The target is cytochrome c oxidase assembly factor 6 homolog, from Panagrolaimomorpha.

Target sequence: MSSEVGLKNSRKKCYTARDLFLECFERNNESVNNCRLEYKNFEQNCPTSWVEHFIRKYKFDKYKEELKGRGIFTEDEKNVQKS

Starting nanobody, numbered sequentially along the chain: QVQLVESGGALVQPGGSLRLSCAASGFTGPIRVTRWYRQAPGKEREWVAGILLSNGDTSYEDSVEGRFTISRDDARNTVYLQMNSLKPEDTAVYYCAAVVQLRPGVPRVYWGQGTQVTVSS

Co-folded model of the target and the binder:
Amino acid sequence: MSSEVGLKNSRKKCYTARDLFLECFERNNESVNNCRLEYKNFEQNCPTSWVEHFIRKYKFDKYKEELKGRGIFTEDEKNVQKS
Amino acid sequence: QVQLVESGGALVQPGGSLRLSCAASGFTGPIRVTRWYRQAPGKEREWVAGILLSNGDTSYEDSVEGRFTISRDDARNTVYLQMNSLKPEDTAVYYCAAVVQLRPGVPRVYWGQGTQVTVSS
């Protein structure tokens, strides 16, 4: 299957770039502008639809974590992250 | 032992220049990004600039763009921040941060101890 999404990417390169960007994004209050380096690298190493998906998923997961913090004062699995 | 050491902070007059250094030693994984942050008294630490070490791309916060320039010396594992046209509002402790990543997963961020920059008449 040929890649039609600009750069040919291995999953490792894409996930590496994703995780670099998401770390920056969280640290800089979800400012893409303050993470332009990492965002460009993310776009270069992942298909565009994956970039959009991972950012949307990140925001949704943070929103869910905020809701759990408001509604649940005791959480025995709050720190567990399935990899 | 992993260590980041900032240096070059000083007292300068408005309009002056400084070059800060961020020297890295003891890292076993590749540093992917080096970022500069600053923190003025009573304020939160804020991002200033960054460099992606795989390709040398740089980015700057709007208030410093055109005045600050990141460069690097790979032989010395050192990243520099050249600061020109300094203003009193640039007064802060400047920190470098190194973002290290061996494989996919949450990167590890290491911080230096900071170097004081004071811009005052």
């Amino acid at each position: 299957m040929s890649s039609e999404v600009g750069l040919k990417n291995s999953r490792k390169k894409c996930y590496t770039a994703r995780d670099l960007f998401l770390e920056c994004f969280e640290r800089n209050n979800e400012s893409v502008n303050n993470c332009r380096l990492e965002y460009k690298n993310f776009e270069q190493n992942c298909p565009t639809s994956w970039v959009e998906h991972f950012i949307r998923k990140y925001k949704f997961d943070k929103y869910k974590e905020e809701l759990k913090g408001r509604g649940i004062f005791t959480e025995d699995e709050k720190n567990v992250q399935k990899s | 032992q992993v260590q980041l050491v900032e240096s070059g902070g000083a007292l300068v007059q408005p309009g002056g220049s400084l070059r800060l250094s961020c020297a890295a030693s003891g890292f076993t994984g590749p540093i992917r990004v080096t970022r500069w942050y600053r923190q003025a008294p009573g304020k939160e630490r804020e991002w200033v600039a960054g460099i992606l070490l795989s390709n040398g791309d740089t980015s700057y916060e709007d208030s410093v763009e055109g005045r600050f320039t990141i460069s690097r010396d790979d032989a010395r594992n050192t990243v520099y921040l050249q600061m020109n046209s300094l203003k009193p509002e640039d007064t802060a402790v400047y920190y470098c941060a190194a973002v290290v990543q061996l494989r996919p997963g949450v990167p590890r961020v290491y911080w230096g101890q900071g170097t004081q920059v004071t811009v005052s008449s």

All structures and binding outcomes here are computed predictions, and none has been measured in an experiment.

## Q101K

The binder's Q101, in CDR3, rests against target T16 and hydrogen-bonds to its backbone. Can the positively charged lysine of Q101K take its place?

Predicted affinity decreases sharply, so the starting design remains the reference, the design to beat. The mutant has no reliable binding pose. Lysine may be a poor substitute for the neutral amide in this setting, but there are no new contacts to confirm it.

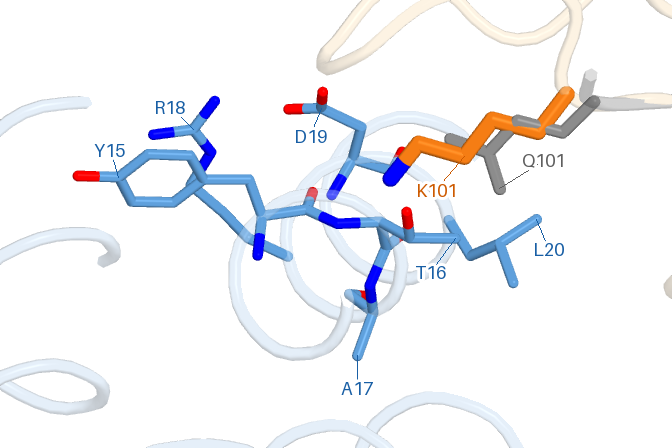
Q101K laid onto the reference pose near target T16 and D19, with the old side chain gray, the new one orange and target residues blue. The close-ups each come from a single predicted structure, whose polar contacts are dashed; the text counts only contacts that most of the models share.

## T58V

In CDR2, T58 only grazes target L37. What happens when T58V trades its hydroxyl for a methyl group?

Predicted affinity is essentially unchanged, and T58 stays. Valine grazes L37 just as lightly, which suggests that this side chain contributes little to the interface.

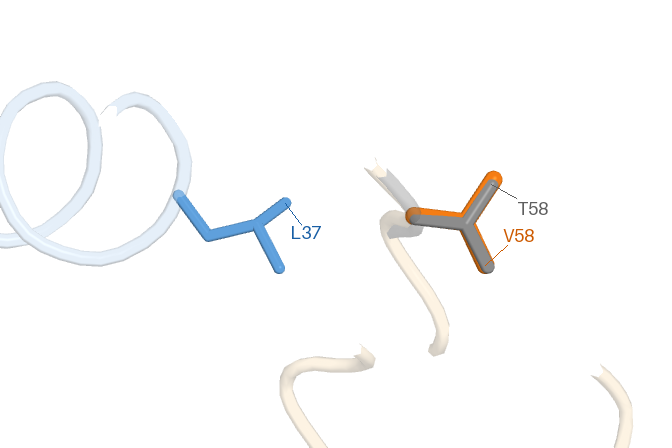
T58V beside target L37, with the old binder laid onto the new pose.

## V99F

V99 in CDR3 makes a hydrophobic contact with target L20. How does the larger aromatic side chain of V99F fare there?

The mutant is far less likely to bind, by the model, and is dropped. It cannot be placed on the target with confidence, perhaps because the ring needs more room than L20 and its neighbors allow.

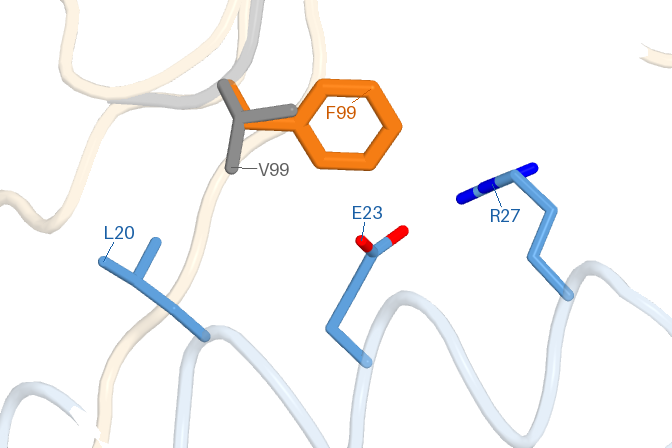
V99F laid onto the reference pose near target L20, E23 and R27.

## G29F

G29 in CDR1 has no consistent contact with the target. Does G29F, replacing flexible glycine with bulky phenylalanine, make a difference?

It brings a predicted gain and becomes the reference. F29 has no consistent target contact either, but CDR3 adjusts. Binder Q101 exchanges its bond to the target T16 backbone for hydrogen bonds to the T16 and D19 side chains, while binder P104 and P107 lose contact with target K12 and D19, respectively. The benefit may be indirect, through loop shape; the contacts do not settle it.

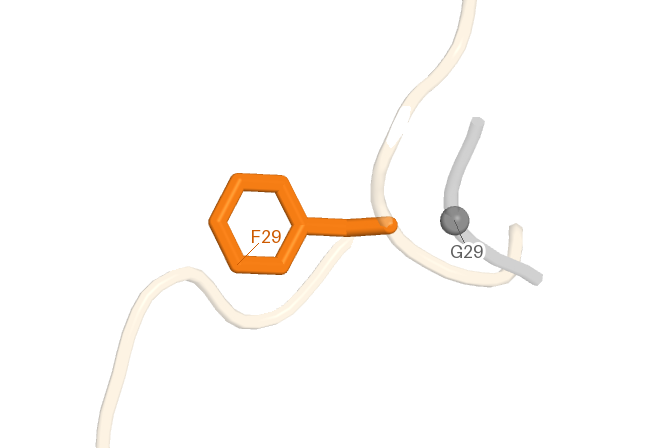
G29F, with no target residue close enough to be drawn.

## P107Y

The CDR3 proline P107 lies against target E23. What follows when P107Y offers an aromatic ring and a hydroxyl instead?

A large predicted loss follows, and proline is kept. No dependable pose emerges. Proline may hold the loop in a useful shape, or tyrosine may be too large for the site.

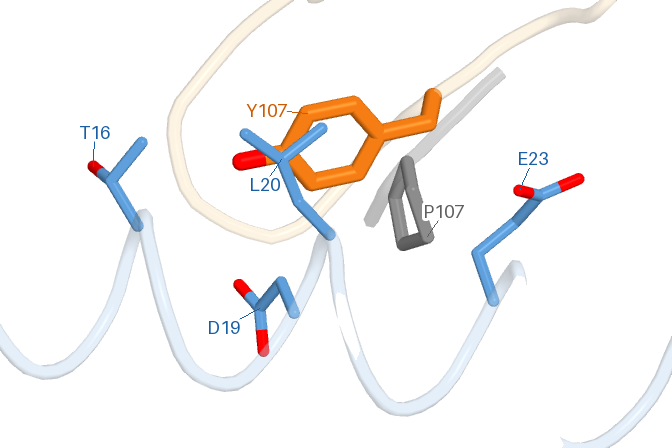
P107Y near target D19, L20 and E23.

## R32V+G50Y+Q101H

R32 in CDR1 leans on target L20, G50 in CDR2 skims target L37, and Q101 hydrogen-bonds to target T16 and D19. How does R32V+G50Y+Q101H, which alters every CDR, compare with the reference?

It is a much poorer predicted binder and is set aside. The model finds no convincing pose. Crowding by Y50 or loss of the Q101 bonds could contribute, but no single substitution can be blamed.

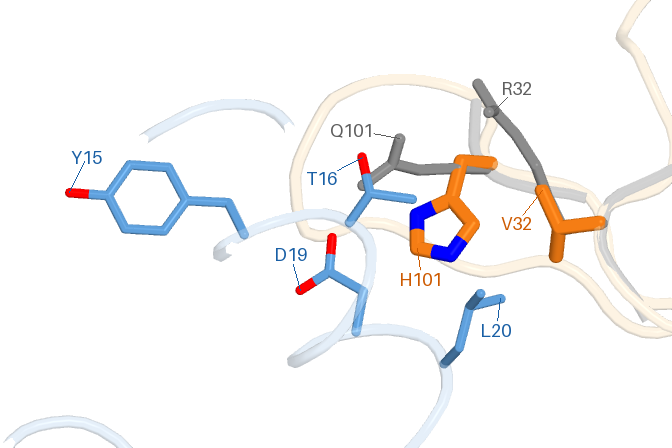
Q101H and R32V laid onto the reference pose near target T16, D19 and L20.

## R35K

R35 in CDR1 forms salt bridges with target E23 and E38 and touches C24, though it also lies near the target's like-charged R27. Is R35K, which keeps the positive charge, an even exchange?

Predicted affinity decreases steeply, and the reference stands. The mutant has no trustworthy pose. Charge alone is evidently insufficient: lysine may be unable to span the glutamates as arginine does, while still being repelled by R27.

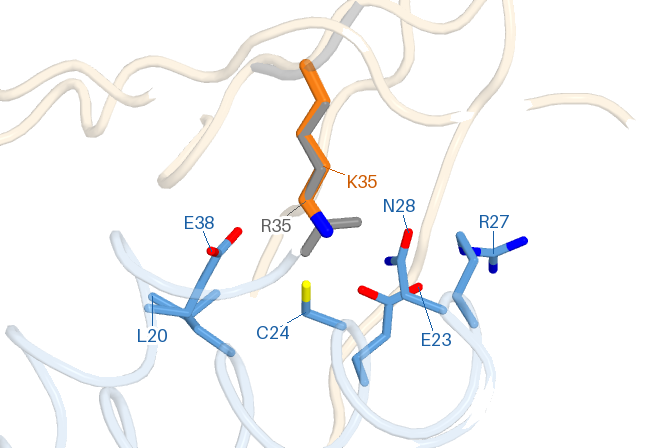
R35K laid onto the reference pose among target E23, R27 and E38.

## V33L+S59V+V109N

In the reference, V33 in CDR1 touches target L20, S59 in CDR2 touches target L37, and V109 in CDR3 lies against target E23 and R27. What does V33L+S59V+V109N do, adding hydrophobic bulk at the first two sites and an amide at the third?

It makes binding much less likely, by the model, and is not kept. With no reliable pose, the cause is unclear. Leucine might crowd L20, or asparagine might fit poorly where valine sat.

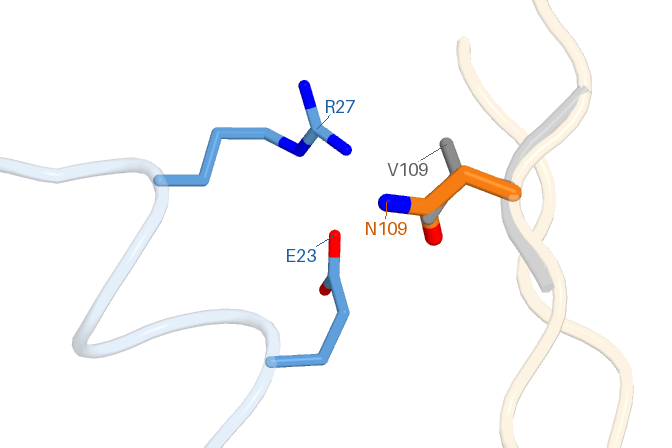
V109N laid onto the reference pose beside target E23 and R27.

## D57V+Q101K+P107S

D57 in CDR2 forms a salt bridge with target K40, while Q101 bonds to target T16 and D19 and P107 meets target E23. How does the interface respond to D57V+Q101K+P107S?

The result is a large predicted loss, leaving the reference in place. The binder shifts: V57 lies against target K40 and N41, K101 forms a salt bridge with target E23, and S107 only brushes E23 and R27. Binder N55 and the T58 backbone gain hydrogen bonds to target N41 and K40, and binder L52 reaches target L20. However, binder R32 leaves L20, and R35 loses target E23 and C24. The new contacts apparently fail to make up for those displaced.

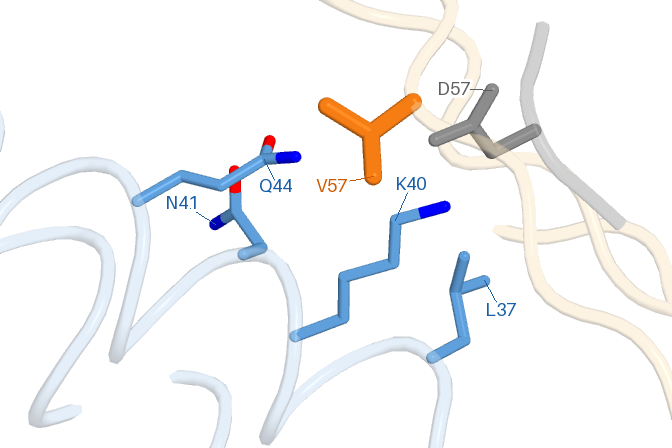
D57V near target L37, K40, N41 and Q44.

## R32H+Q101E+P107F

Binder R32 and P107 touch target L20 and E23, respectively, and Q101 bonds to target T16 and D19. What comes of R32H+Q101E+P107F, which introduces aromatic rings and a negative charge?

This mutant is a far poorer predicted binder and is discarded. H32 still meets L20 and F107 lies against D19 and L20, but E101 scarcely reaches T16. Also lost are the backbone bond from binder G105 to D19 and the contacts of binder V109 and W111 with target E23 and R27. Repulsion between E101 and D19 is a plausible contributor, as is removing the proline.

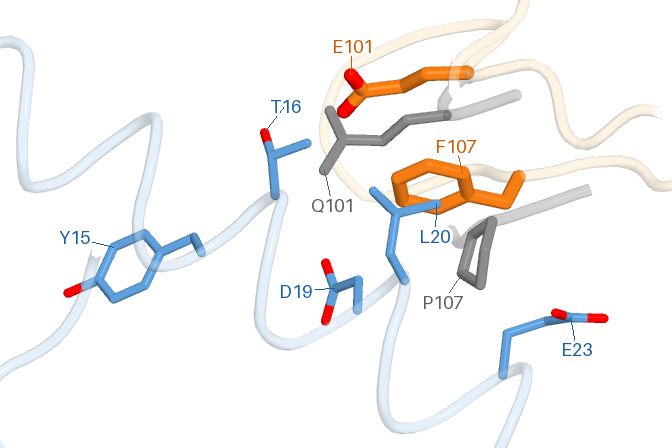
P107F and Q101E near target T16, D19, L20 and E23.

## R32Q+R35N+V109T

Binder R32 touches target L20, R35 bridges target E23 and E38 close to R27, and V109 rests on E23 and R27. How does R32Q+R35N+V109T fare with neutral, polar side chains at all of these sites?

Predicted affinity increases, and this mutant becomes the reference. Q32 keeps the L20 contact, N35 hydrogen-bonds to E38, and T109 bonds to E23 through both backbone and side chain. Binder Y37 gains a hydrogen bond to target N28 and P107 regains target D19, while Q101 loses target T16 and W111 loses target R27.

The hydrogen bonds may satisfy the glutamates without putting a positive charge beside R27. Because the substitutions arrive together, the credit belongs to the set.

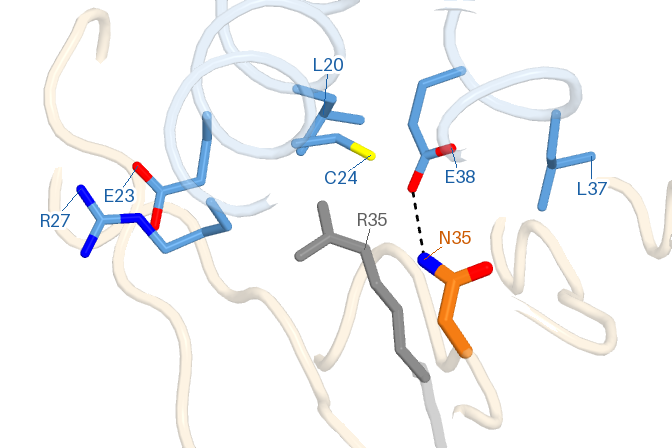
R35N among target E23, C24, R27 and E38.

## S59L

The small, polar S59 of CDR2 touches target L37. What is the effect of a larger hydrophobic side chain, as in S59L?

The mutant is a better predicted binder and takes over as the reference. L59 lies against target R36, L37 and K40. Arginine and lysine have long hydrocarbon stems beneath their charged tips, which probably join L37 in a patch that suits leucine.

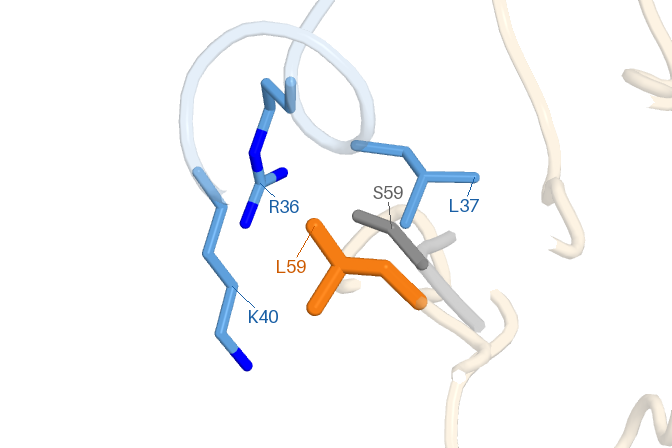
S59L with target R36, L37 and K40.

## R108K

R108 in CDR3 makes only glancing contact with target E23. Does it matter if R108K carries the charge on a lysine?

The mutant is about as likely to bind, by the model, so R108 remains. K108 has no lasting target contact, suggesting that this side chain is peripheral.

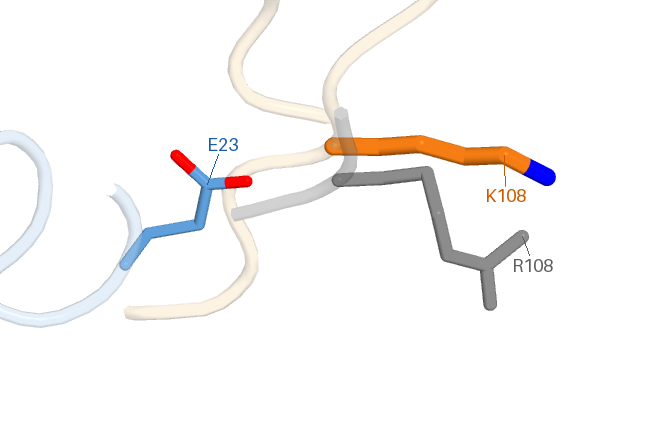
R108K near target E23.

## T109S

Binder T109 hydrogen-bonds to target E23 through backbone and side chain, and now also touches target R27. What changes when T109S removes its methyl group?

Predicted affinity holds about level, and the reference keeps threonine. S109 preserves the bonds and the R27 contact, and both it and binder V99 settle against E23. The hydroxyl seems to matter more than the methyl.

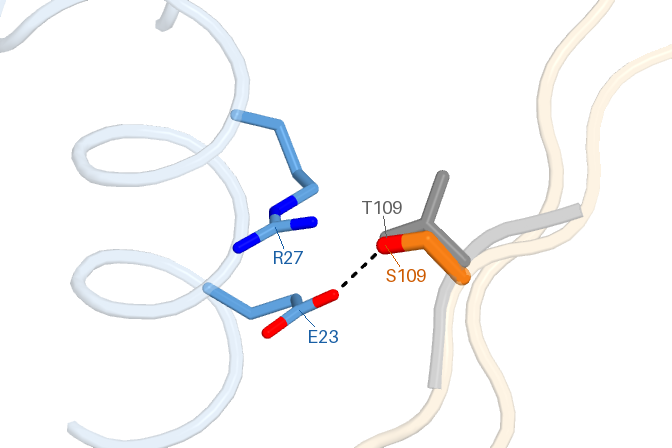
T109S beside target E23 and R27.

## N35Y

N35 in CDR1 hydrogen-bonds to target E38. Tyrosine can also donate a hydrogen bond, so can N35Y do the same job?

The substitution causes a large predicted loss and is rejected. No credible pose is found. The ring is probably too bulky here, or holds its hydroxyl too far out to bond with E38.

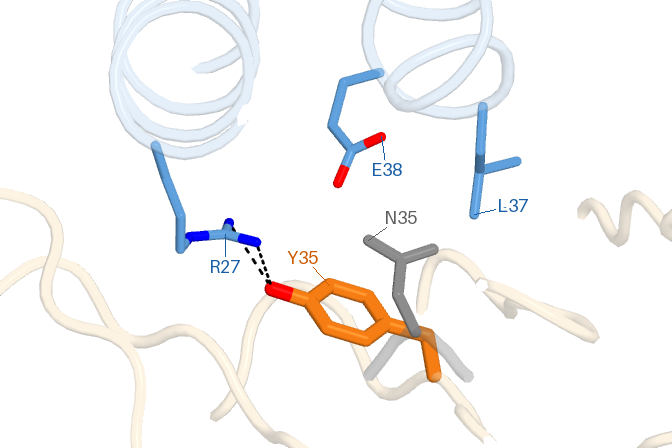
N35Y laid onto the reference pose near target R27, L37 and E38.

## Q101R

Binder Q101 now hydrogen-bonds to target D19. How does Q101R fare, bringing a positive charge to that aspartate?

There is no clear predicted gain or loss, and Q101 is retained. R101 forms a salt bridge with D19 and both touches and hydrogen-bonds to target T16. The cost of ordering and desolvating arginine may offset these contacts. Positive charge is thus tolerated here, and the contrast with Q101K could reflect either arginine's geometry or the changed reference.

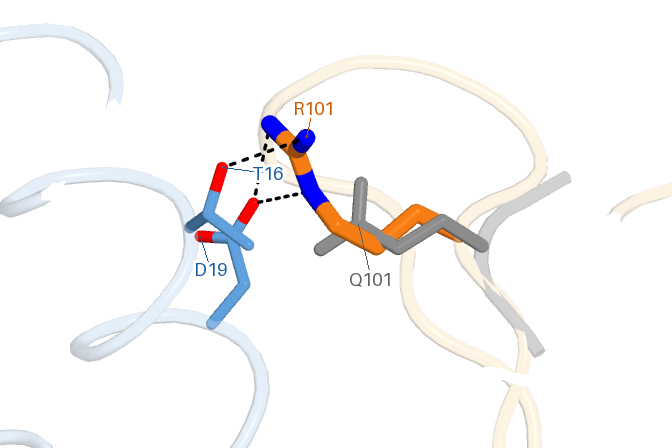
Q101R with target T16 and D19.

## G105K

G105 in CDR3 hydrogen-bonds to target D19 through its backbone. What happens when G105K adds a long, charged side chain?

The mutant is an equally good predicted binder, or nearly so, and the reference is unchanged. K105 keeps the backbone bond without adding a salt bridge, so its side chain probably contributes little.

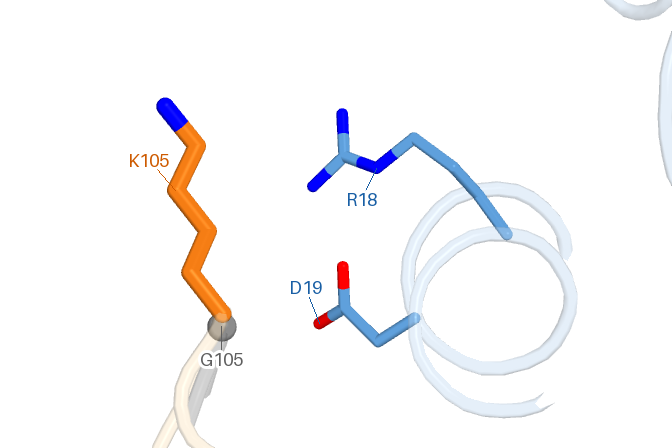
G105K near target R18 and D19.

## What the target wants from a binder

The best design is G29F+R32Q+R35N+S59L+V109T, a far better predicted binder than the start, with a confidently modelled interface.

Final sequence: QVQLVESGGALVQPGGSLRLSCAASGFTFPIQVTNWYRQAPGKEREWVAGILLSNGDTLYEDSVEGRFTISRDDARNTVYLQMNSLKPEDTAVYYCAAVVQLRPGVPRTYWGQGTQVTVSS

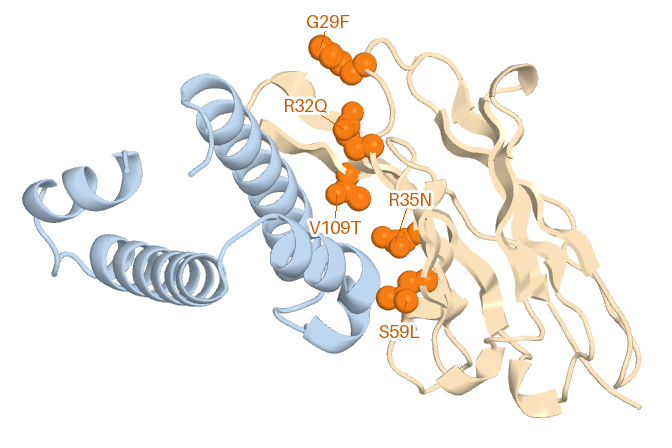
The final complex, with the target pale blue, the binder pale orange and side chains that differ from the start as orange spheres.

The predictions favor meeting the acidic residues on the target's helices with well-placed hydrogen bond donors. Binder N35 serves target E38, threonine or serine at 109 serves target E23, and glutamine or arginine at 101 joins the backbone of 105 at target D19. The evidence for N35 and T109 over the starting residues comes as a set with Q32.

Around the target's leucines, the predictions favor fitted packing: binder V99 and Q32 on L20, and binder L52 and L59 on L37, with L59 also reaching target R36 and K40. The framework takes part too, with Y37, R45 and W47 hydrogen-bonding to target N28, R27 and N34, and D62 forming a salt bridge with target R36. Phenylalanine at binder position 29 is favored despite lacking a steady contact, while the substitutions tried at 58, 105 and 108 make little difference.

The predictions argue against tyrosine or lysine at binder position 35, phenylalanine at 99 and lysine at 101. They also favor keeping P107, since every mutant that replaces it shows a large predicted loss, although only P107Y tests that position alone.